# Antibody variants against viral A-type inclusion protein

Target sequence: MRKLFFVCVLSLSVLACKEKETKAETQEGPTQMEQVMETHDELMPQMSTIAQYINKLEMTMDSTKVDTARLNAISDLKQANASMMQWMKDFGNAFESDEILNGAALSEEKKKLLNTFEANVNALKEEMNTAVENAEKTLDN

Starting Fv, numbered sequentially along each chain: VH: QVQLVQSGAEVKKPGASVKVSCKAFGYITFFFIDHWVRQAPGQGLEWVGWIFFFFAKINYAQKFQGRVTMTRDTSISTAYMELSRLRSDDTAVYYCARRIRFYRPSIIWGQGTMVTVSS VL: DIQMTQSPSSVSASVGDRVTIACRASESISKRPNWYQQRPGKAPQLLIYAAKKLASGVPSRFSGSGSGTDFTLTINSLQPEDFATYYCQQMNRSSTTFGGGTKLEIK

A model of the two together, with the target as the first chain:
């Protein structure tokens, strides 16, 4: 009788299913939403830095000649600030308070949207860092 | 650092209204949540409501629905809580509390505003 | 509203003692409670968030645990500055609720 090979395979499948049910309650790493908000929280102090550098670049400008590097640094800082404000506006319009603050489950549509916001906040981090670095170099000249 | 400074103590008669302010110093963002929490003398903490400052999005505790209004003025970084039709059991210290980080939260509390409601 | 029940309502303890405070939610919810410390005459301060994570600057003698409806705050090796009232707090979609408080007094 050639059918004894299939009985052992079924036994292993039952054991694997039991092991998966015990995972859920023990570990909370940051969710994608929490990672996005951590990046946002890291960038918030930079808005104060941006405002200070704009003021300093404007207050120390020589009005008797065109300083293109200084004007460009001011423009980049203002754009970075505007990008941060727009990201916050769009993010708060896209997600409910409970989803942002309390870990409420996201729909599949909102999961895809969160991928976009994550990419955008990471790009915003680079934009803000670059604008601040260029402002510092310009002030040192 | 960030400080929350609340308006001064108030003495009110039953049926009146009180408006408590909470002004932020040392912080230039508006993307935070302000909670209002009260504590009657010798009693525990009681949540009144929250406002998501940037959006003016609001939730009130059911107990205060219809009597509380939370507003803000972004031009002066100030949140307000107004409580109407005051009763003697509204006598409490009223706190504003600000969540200033969303992951690994940091919460800053105002000094409290004593509101006394008596005849 | 969800009720949060704390026990005990007060406890007397000595410096160096281990103290455990319990908090029970009226419903099983997935959100993890916060714990607050309030010293006499002061505003409350965040102690524990997400049931078990220490807030910034909080000493490691504080710990939180629990899941579902039952949560605990533990203070190992009680210090003089730990004599205060402790509140659990739970948040849901649109509201928040505090426990009744546990007053920790010097013995």
């Amino acid at each position: 009788m050639r059918k004894l090979f299939f009985v052992c395979v079924l036994s292993l499948s039952v054991l694997a299913c039991k092991e998966k049910e015990t995972k859920a309650e023990t570990q909370e790493g940051p969710t994608q939403m929490e990672q996005v908000m951590e990046t946002h929280d890291e960038l918030m102090p930079q808005m104060s830095t941006i405002a200070q550098y704009i003021n300093k670049l404007e207050m120390t400008m020589d009005s008797t000649k065109v300083d293109t590097a200084r004007l460009n640094a001011i423009s980049d800082l203002k754009q970075a600030n505007a990008s941060m404000m727009q990201w916050m506006k769009d993010f708060g319009n896209a997600f409910e308070s409970d989803e942002i603050l309390n870990g409420a489950a996201l729909s599949e549509e909102k999961k895809k949207l969160l991928n976009t916001f994550e990419a955008n906040v990471n790009a915003l981090k680079e934009e803000m860092n670059t604008a601040v670095e260029n402002a510092e170099k310009t002030l040192d000249n | 650092q960030v400080q929350l400074v609340q308006s001064g103590a108030e003495v009110k008669k039953p049926g009146a209204s009180v408006k408590v302010s909470c002004k932020a110093f040392g912080y230039i963002t508006f993307f935070f949540i302000d909670h209002w929490v009260r504590q009657a003398p010798g009693q525990g903490l009681e949540w009144v409501g929250w406002i998501f400052f940037f959006f003016a999005k609001i939730n009130y505790a059911q107990k205060f629905q219809g009597r509380v209004t939370m507003t803000r003025d972004t031009s002066i970084s100030t949140a307000y809580m107004e409580l109407s039709r005051l009763r003697s059991d509204d006598t409490a210290v009223y706190y504003c509390a600000r969540r200033i980080r969303f992951y690994r939260p940091s919460i800053i509390w105002g000094q409290g505003t004593m509101v006394t409601v008596s005849s | 509203d969800i009720q949060m029940t704390q026990s005990p309502s007060s406890v007397s303890a000595s410096v160096g003692d281990r103290v455990t405070i319990a908090c029970r939610a009226s419903e099983s919810i997935s959100k993890r409670p916060n714990w607050y410390q309030q010293r006499p005459g002061k505003a409350p301060q965040l102690l524990i968030y997400a049931a078990k994570k220490l807030a910034s600057g909080v000493p490691s003698r504080f710990s939180g645990s629990g899941s579902g409806t039952d949560f605990t705050l533990t203070i190992n090796s009680l210090q003089p500055e730990d004599f205060a009232t402790y509140y659990c707090q739970q948040m849901n979609r649109s509201s928040t609720t505090f426990g009744g408080g546990t007053k920790l007094e010097i013995k």

All structures and binding outcomes here are computed predictions, not assay results.

## VH F54W, R101N, Y103R and VL R93H

Introduce these four mutations and what you get is a decline in predicted binding. In the starting design, VH F54 rests on target M85, M88 and K89, VH R101 meets target D41, and VH Y103 lies against target P30, E34 and E38. VL R93 forms a salt bridge with target D98, which a mostly neutral histidine would probably weaken. The variant cannot be placed reliably, and the starting design remains the current lead.

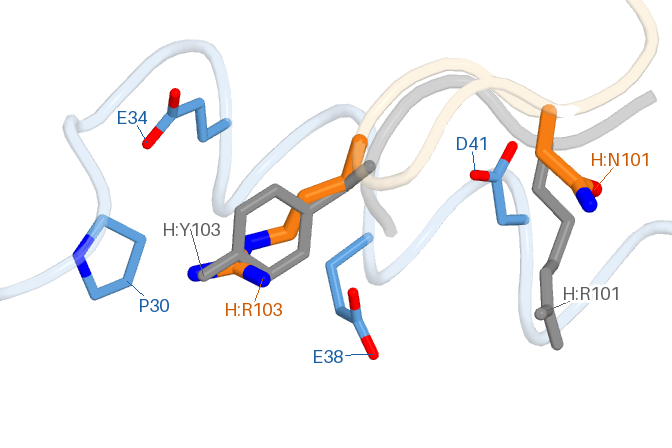
VH Y103R and R101N beside target P30, E34, E38 and D41, with old side chains gray, new ones orange and target residues blue. Dashes in these pictures mark polar contacts in a single prediction; the text goes by what most predictions agree on, which may be fewer bonds.

## VH F54E, K57N, F102R and VL N92S

With this set, the binder is predicted to end up binding far worse, and its position is uncertain. VH K57 and VL N92 only graze the target in the lead, whereas VH F54 covers target M85 and M88, and VH F102 covers target M37 and L101. Putting charges against these greasy patches is a plausible cause.

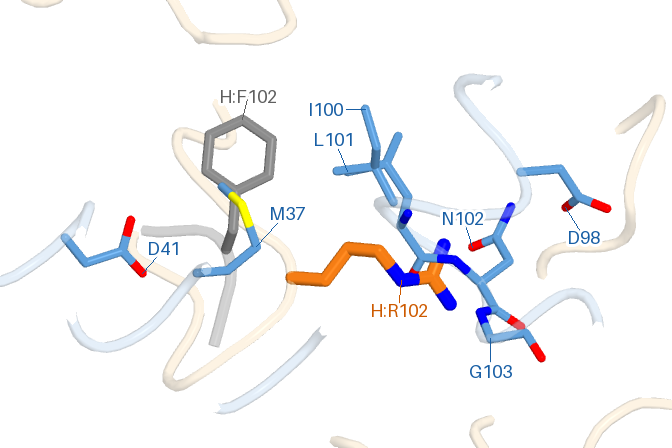
VH F102R, overlaid on the lead's pose, near target M37, D41 and L101.

## VH F52G, F54L, R99S and R101P

Relative to the current lead, this variant is expected to bind far worse. In the lead, VH F52 and R99 just brush target I100 and L101, respectively. No dependable pose emerges, but glycine and proline may reshape their loops, while leucine at VH 54 offers the target methionines less surface.

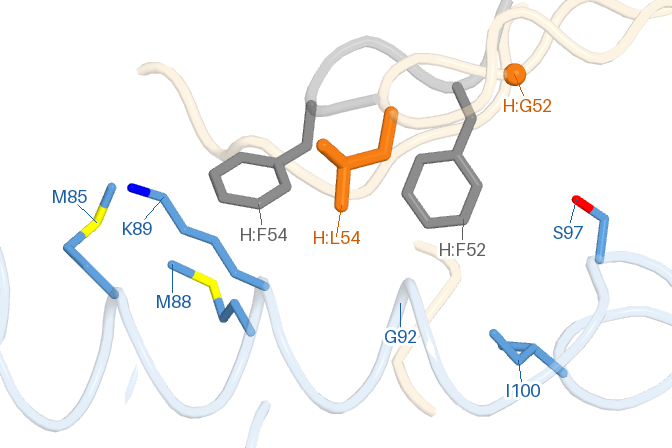
VH F54L and F52G with target M85, M88, K89 and I100.

## VH T29F, F55D and VL I29V, K31S

This variant looks like neither a better nor a worse predicted binder than the current lead, so it is not kept. VH F29 settles onto target M44, which threonine only skims, but VH D55 gives up the phenylalanine's packing on target M88, K89 and G92. VL S31 keeps contact with target N102 and adds A104, while VL 29 stays off the interface. Gains and losses may cancel.

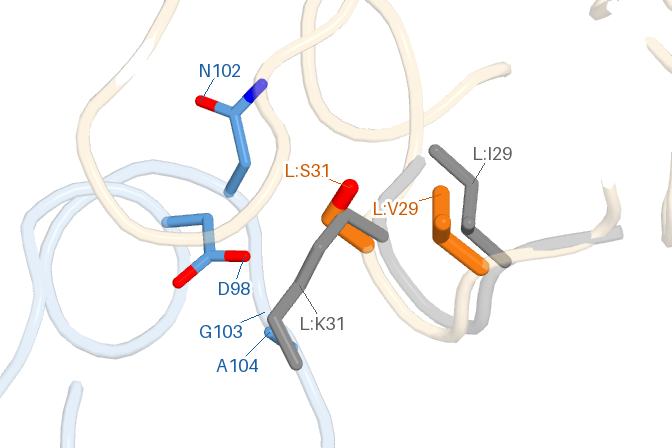
VL K31S and I29V near target N102 and A104, with the lead overlaid on the new pose.

## VH I28F, F31Y, F55Y and R99G

Make these mutations and what you get is a steep decline in predicted binding, with no trustworthy pose. In the lead, VH F31 sits against target H40 and M88, and VH F55 also reaches M88. Added hydroxyls may be hard to bury there, though the changes at the lightly engaged VH I28 and R99 could also matter.

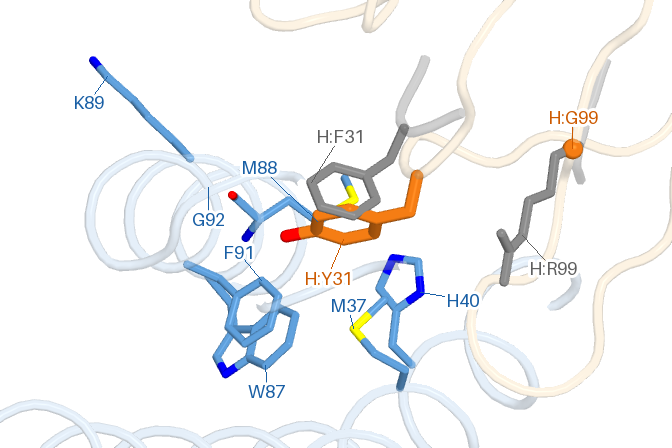
VH F31Y and R99G, overlaid on the lead's pose, with target M37, H40, M88 and F91.

## VH Y103D and VL R32L

As for this pair, the binder is expected to end up binding worse. In the lead, VL R32 forms a salt bridge with target E34, and VH Y103 lies against target E34 and E38. The new geometry is unresolved, but removing a positive charge and adding a negative one probably suits this acidic patch poorly.

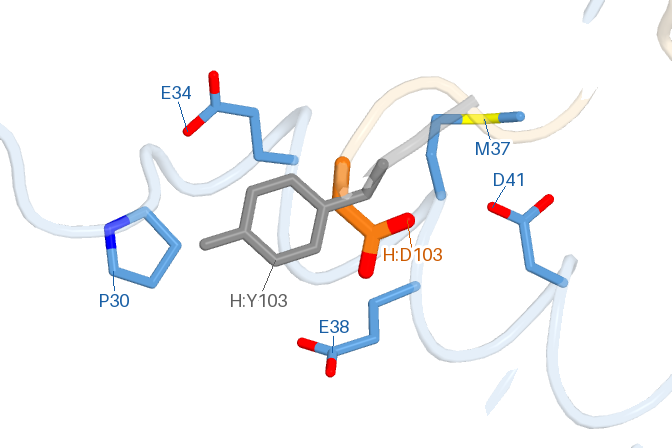
VH Y103D, overlaid on the lead's pose, beside target P30, E34, E38 and D41.

## VH I28L, F52S, R101F and Y103P

Relative to the current lead, this combination is predicted to bind far worse and has no clear placement. The backbone of VH Y103 hydrogen-bonds to target D41, which VH R101 also touches. Proline lacks an amide hydrogen and restricts the backbone, so it may distort CDR-H3, while R101F removes a favorable charge.

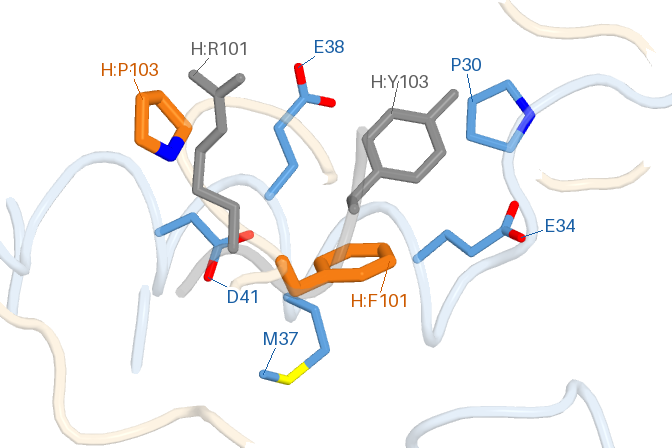
VH Y103P and R101F, overlaid on the lead's pose, near target E34, E38 and D41.

## VH T29F, I33A, F102S and VL K53T

This variant looks about level with the current lead in predicted binding and is not carried forward. VH A33 and S102 both lose target L101, but S102 stays on target M37 and adds a hydrogen bond to D41. As the pose shifts, VH F29 meets target S48, and VH F52 moves onto target S97 and L101, perhaps compensating. VL 53 makes no steady contact.

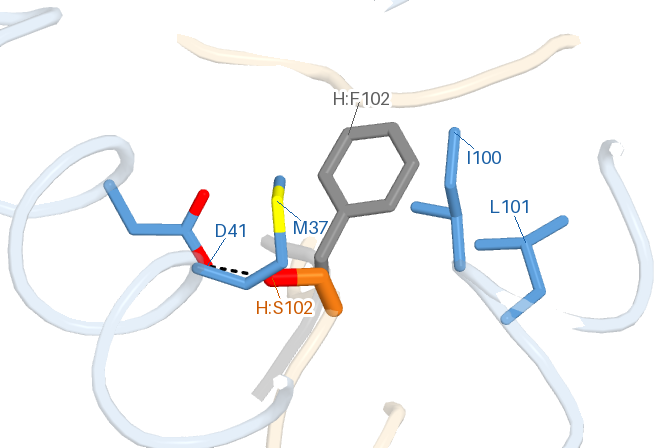
VH F102S with target M37, D41, I100 and L101.

## VH I33Y, Y103R, R104H and VL K53I

Introduce this set and what you get is an improvement in predicted binding, making it the current lead. Where VH I33 simply touches target L101, tyrosine keeps that contact and hydrogen-bonds to target S97, N102 and the backbone of S97 and D98. VH R103 still lies against target P30 and E38 but loses the backbone bond to D41. VH H104 gives up the salt bridge to target E38, and VL I53 has no lasting contact.

The pose shifts, bringing VH F30 onto target M88 and VH F31 onto target M37. The tyrosine's reach and hydroxyl offer an appealing explanation, but no variant isolates it.

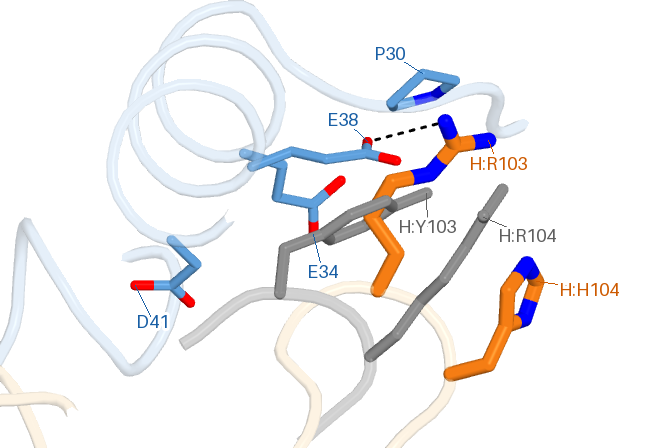
VH Y103R and R104H beside target P30, E34, E38 and D41.

## VH F54L and R103K

As for these two mutations, the modelled binder ends up binding far worse and finds no convincing pose. In the lead, VH F54 contacts target M88 and K89, and VH R103 contacts target P30 and E38. Hydrophobicity and charge are preserved, suggesting that the flat ring, the guanidinium group or both matter.

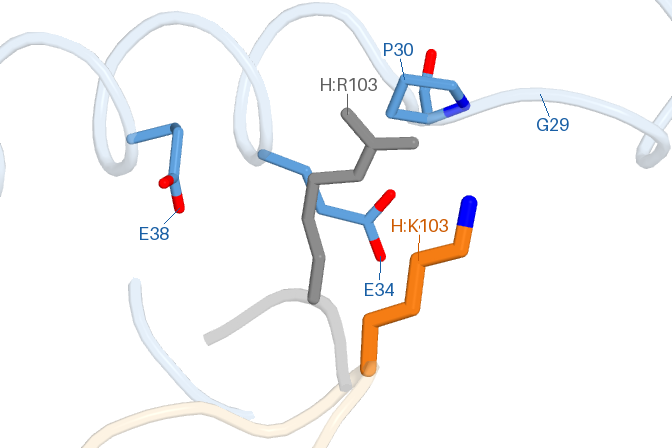
VH R103K with target G29, P30, E34 and E38.

## VH F52M and H104R

Relative to the current lead, this variant is predicted to bind better, and both mutations are carried forward. VH M52 retains target S97 and L101 and also reaches I100, perhaps because a flexible chain fits there more closely than a ring. The restored VH R104 has no steady contact, though its charge may complement the acidic target. The pose moves again: VH F30 gains target H40, M47 and a backbone hydrogen bond to D41, while VH F31 leaves target M88. Either mutation could be responsible.

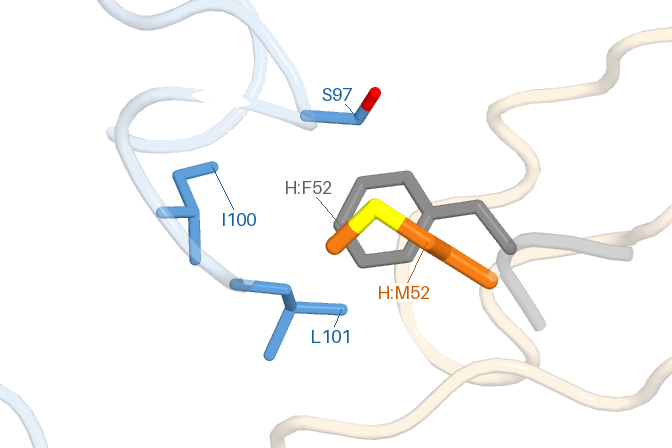
VH F52M against target S97, I100 and L101.

## VH T29V, F31L, F32R and F54H

This variant looks like a far worse predicted binder than the current lead. VH V29 loses threonine's hydrogen bond to target D41, and VH L31 trades target M37, H40, D41 and F91 for M44. VH R32 finds no stable partner, while VH H54 touches target M85 and M88. In the shifted pose VH F30 also leaves target H40 and M88, so a disrupted CDR-H1 is a likely cause.

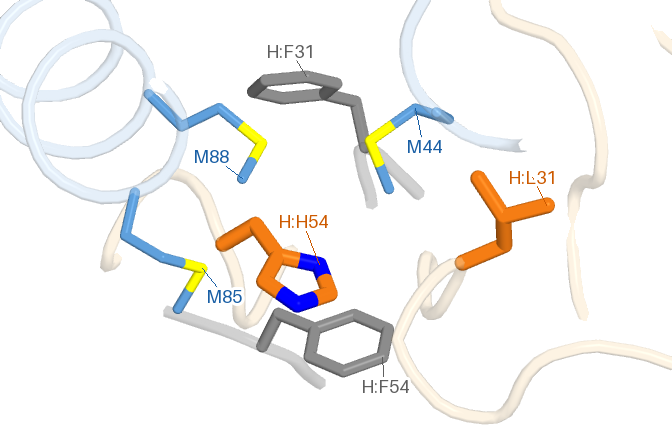
VH F31L and F54H near target M44, M85 and M88, with the lead overlaid on the new pose.

## VH Y27P and F54M

Introduce this pair and what you get is a large drop in predicted binding. In the lead, VH Y27 and F54 both rest on target M44, and F54 also covers target M88. Removing the rings may leave these methionines poorly covered, although the variant's pose is too uncertain to tell.

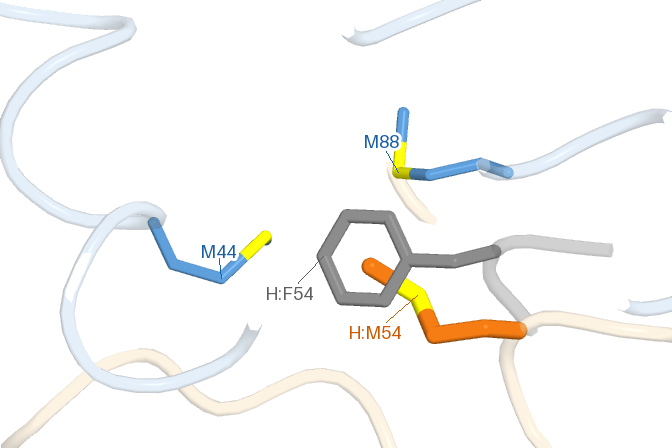
VH F54M with target M44 and M88.

## VH Y27L and K57L

With these leucines, the binder is predicted to end up binding worse. VH L27 only grazes target M44, where tyrosine sits closely. VH L57 still touches target G92 but cannot reproduce lysine's hydrogen bonds to the backbone of G92 and F95. VH F54 also loses target M88, and VH R99 loses its bond to the target L101 backbone. Any of these losses may contribute.

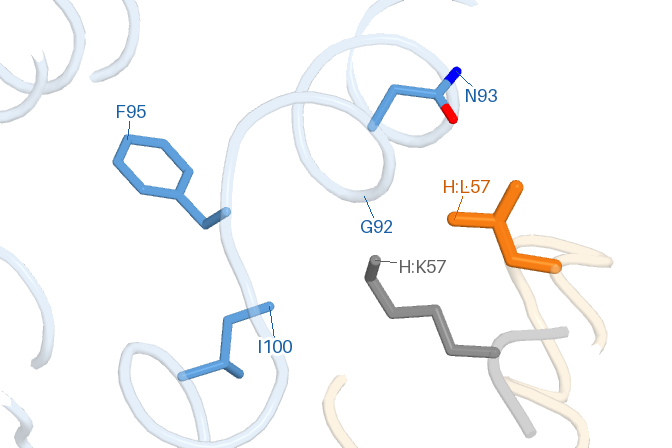
VH K57L beside target G92, N93, F95 and I100.

## VH F30L and Y33R

Relative to the current lead, this variant is expected to bind far worse, and its placement is unreliable. In the lead, VH F30 nestles among target H40, D41, M44, M47, M84 and M88, while VH Y33 hydrogen-bonds to target S97 and N102. Leucine may underfill the methionine-rich site, and arginine may be a poor substitute for tyrosine's ring and hydroxyl.

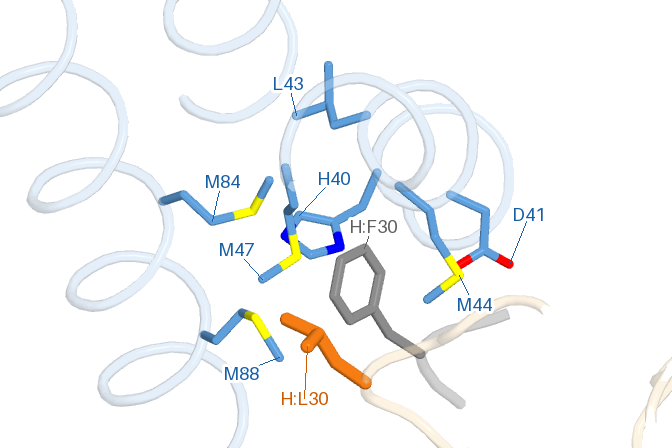
VH F30L, overlaid on the lead's pose, among target H40, M44, M47, M84 and M88.

## The final design and what the predictions favor

The best design carries VH I33Y, F52M and Y103R with VL K53I. It is predicted to bind far better than the start, with moderate confidence in its interface.

Final sequence: VH: QVQLVQSGAEVKKPGASVKVSCKAFGYITFFFYDHWVRQAPGQGLEWVGWIMFFFAKINYAQKFQGRVTMTRDTSISTAYMELSRLRSDDTAVYYCARRIRFRRPSIIWGQGTMVTVSS VL: DIQMTQSPSSVSASVGDRVTIACRASESISKRPNWYQQRPGKAPQLLIYAAKILASGVPSRFSGSGSGTDFTLTINSLQPEDFATYYCQQMNRSSTTFGGGTKLEIK

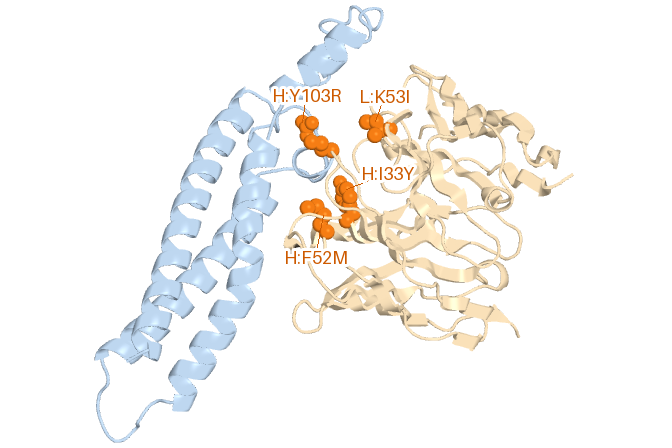
The final complex, with the target pale blue, the binder pale orange and side chains that differ from the start as orange spheres.

The predictions favor aromatic cover for the target's methionine-rich helices: VH F30 among target M44, M47, M84 and M88, VH F31 on target M37 and F91, and VH Y27, F54 and F55 around target M44 and M88. Target S97 to N102 appears to suit mixed chemistry, with a hydrogen-bonding tyrosine at VH 33 and a flexible hydrophobe at VH 52. Polar anchors complete the modelled site: VH T29 to target D41, VH K57 and R99 to the target backbone, and VH R103 in a salt bridge with target E34.

Because mutations always come in groups, the cautions are inferences. Every variant replacing VH F54 is predicted to fare worse, as is every one introducing proline or glycine. The predictions also argue against shrinking VH F30 or F31 and against placing negative charge beside target E34 and E38.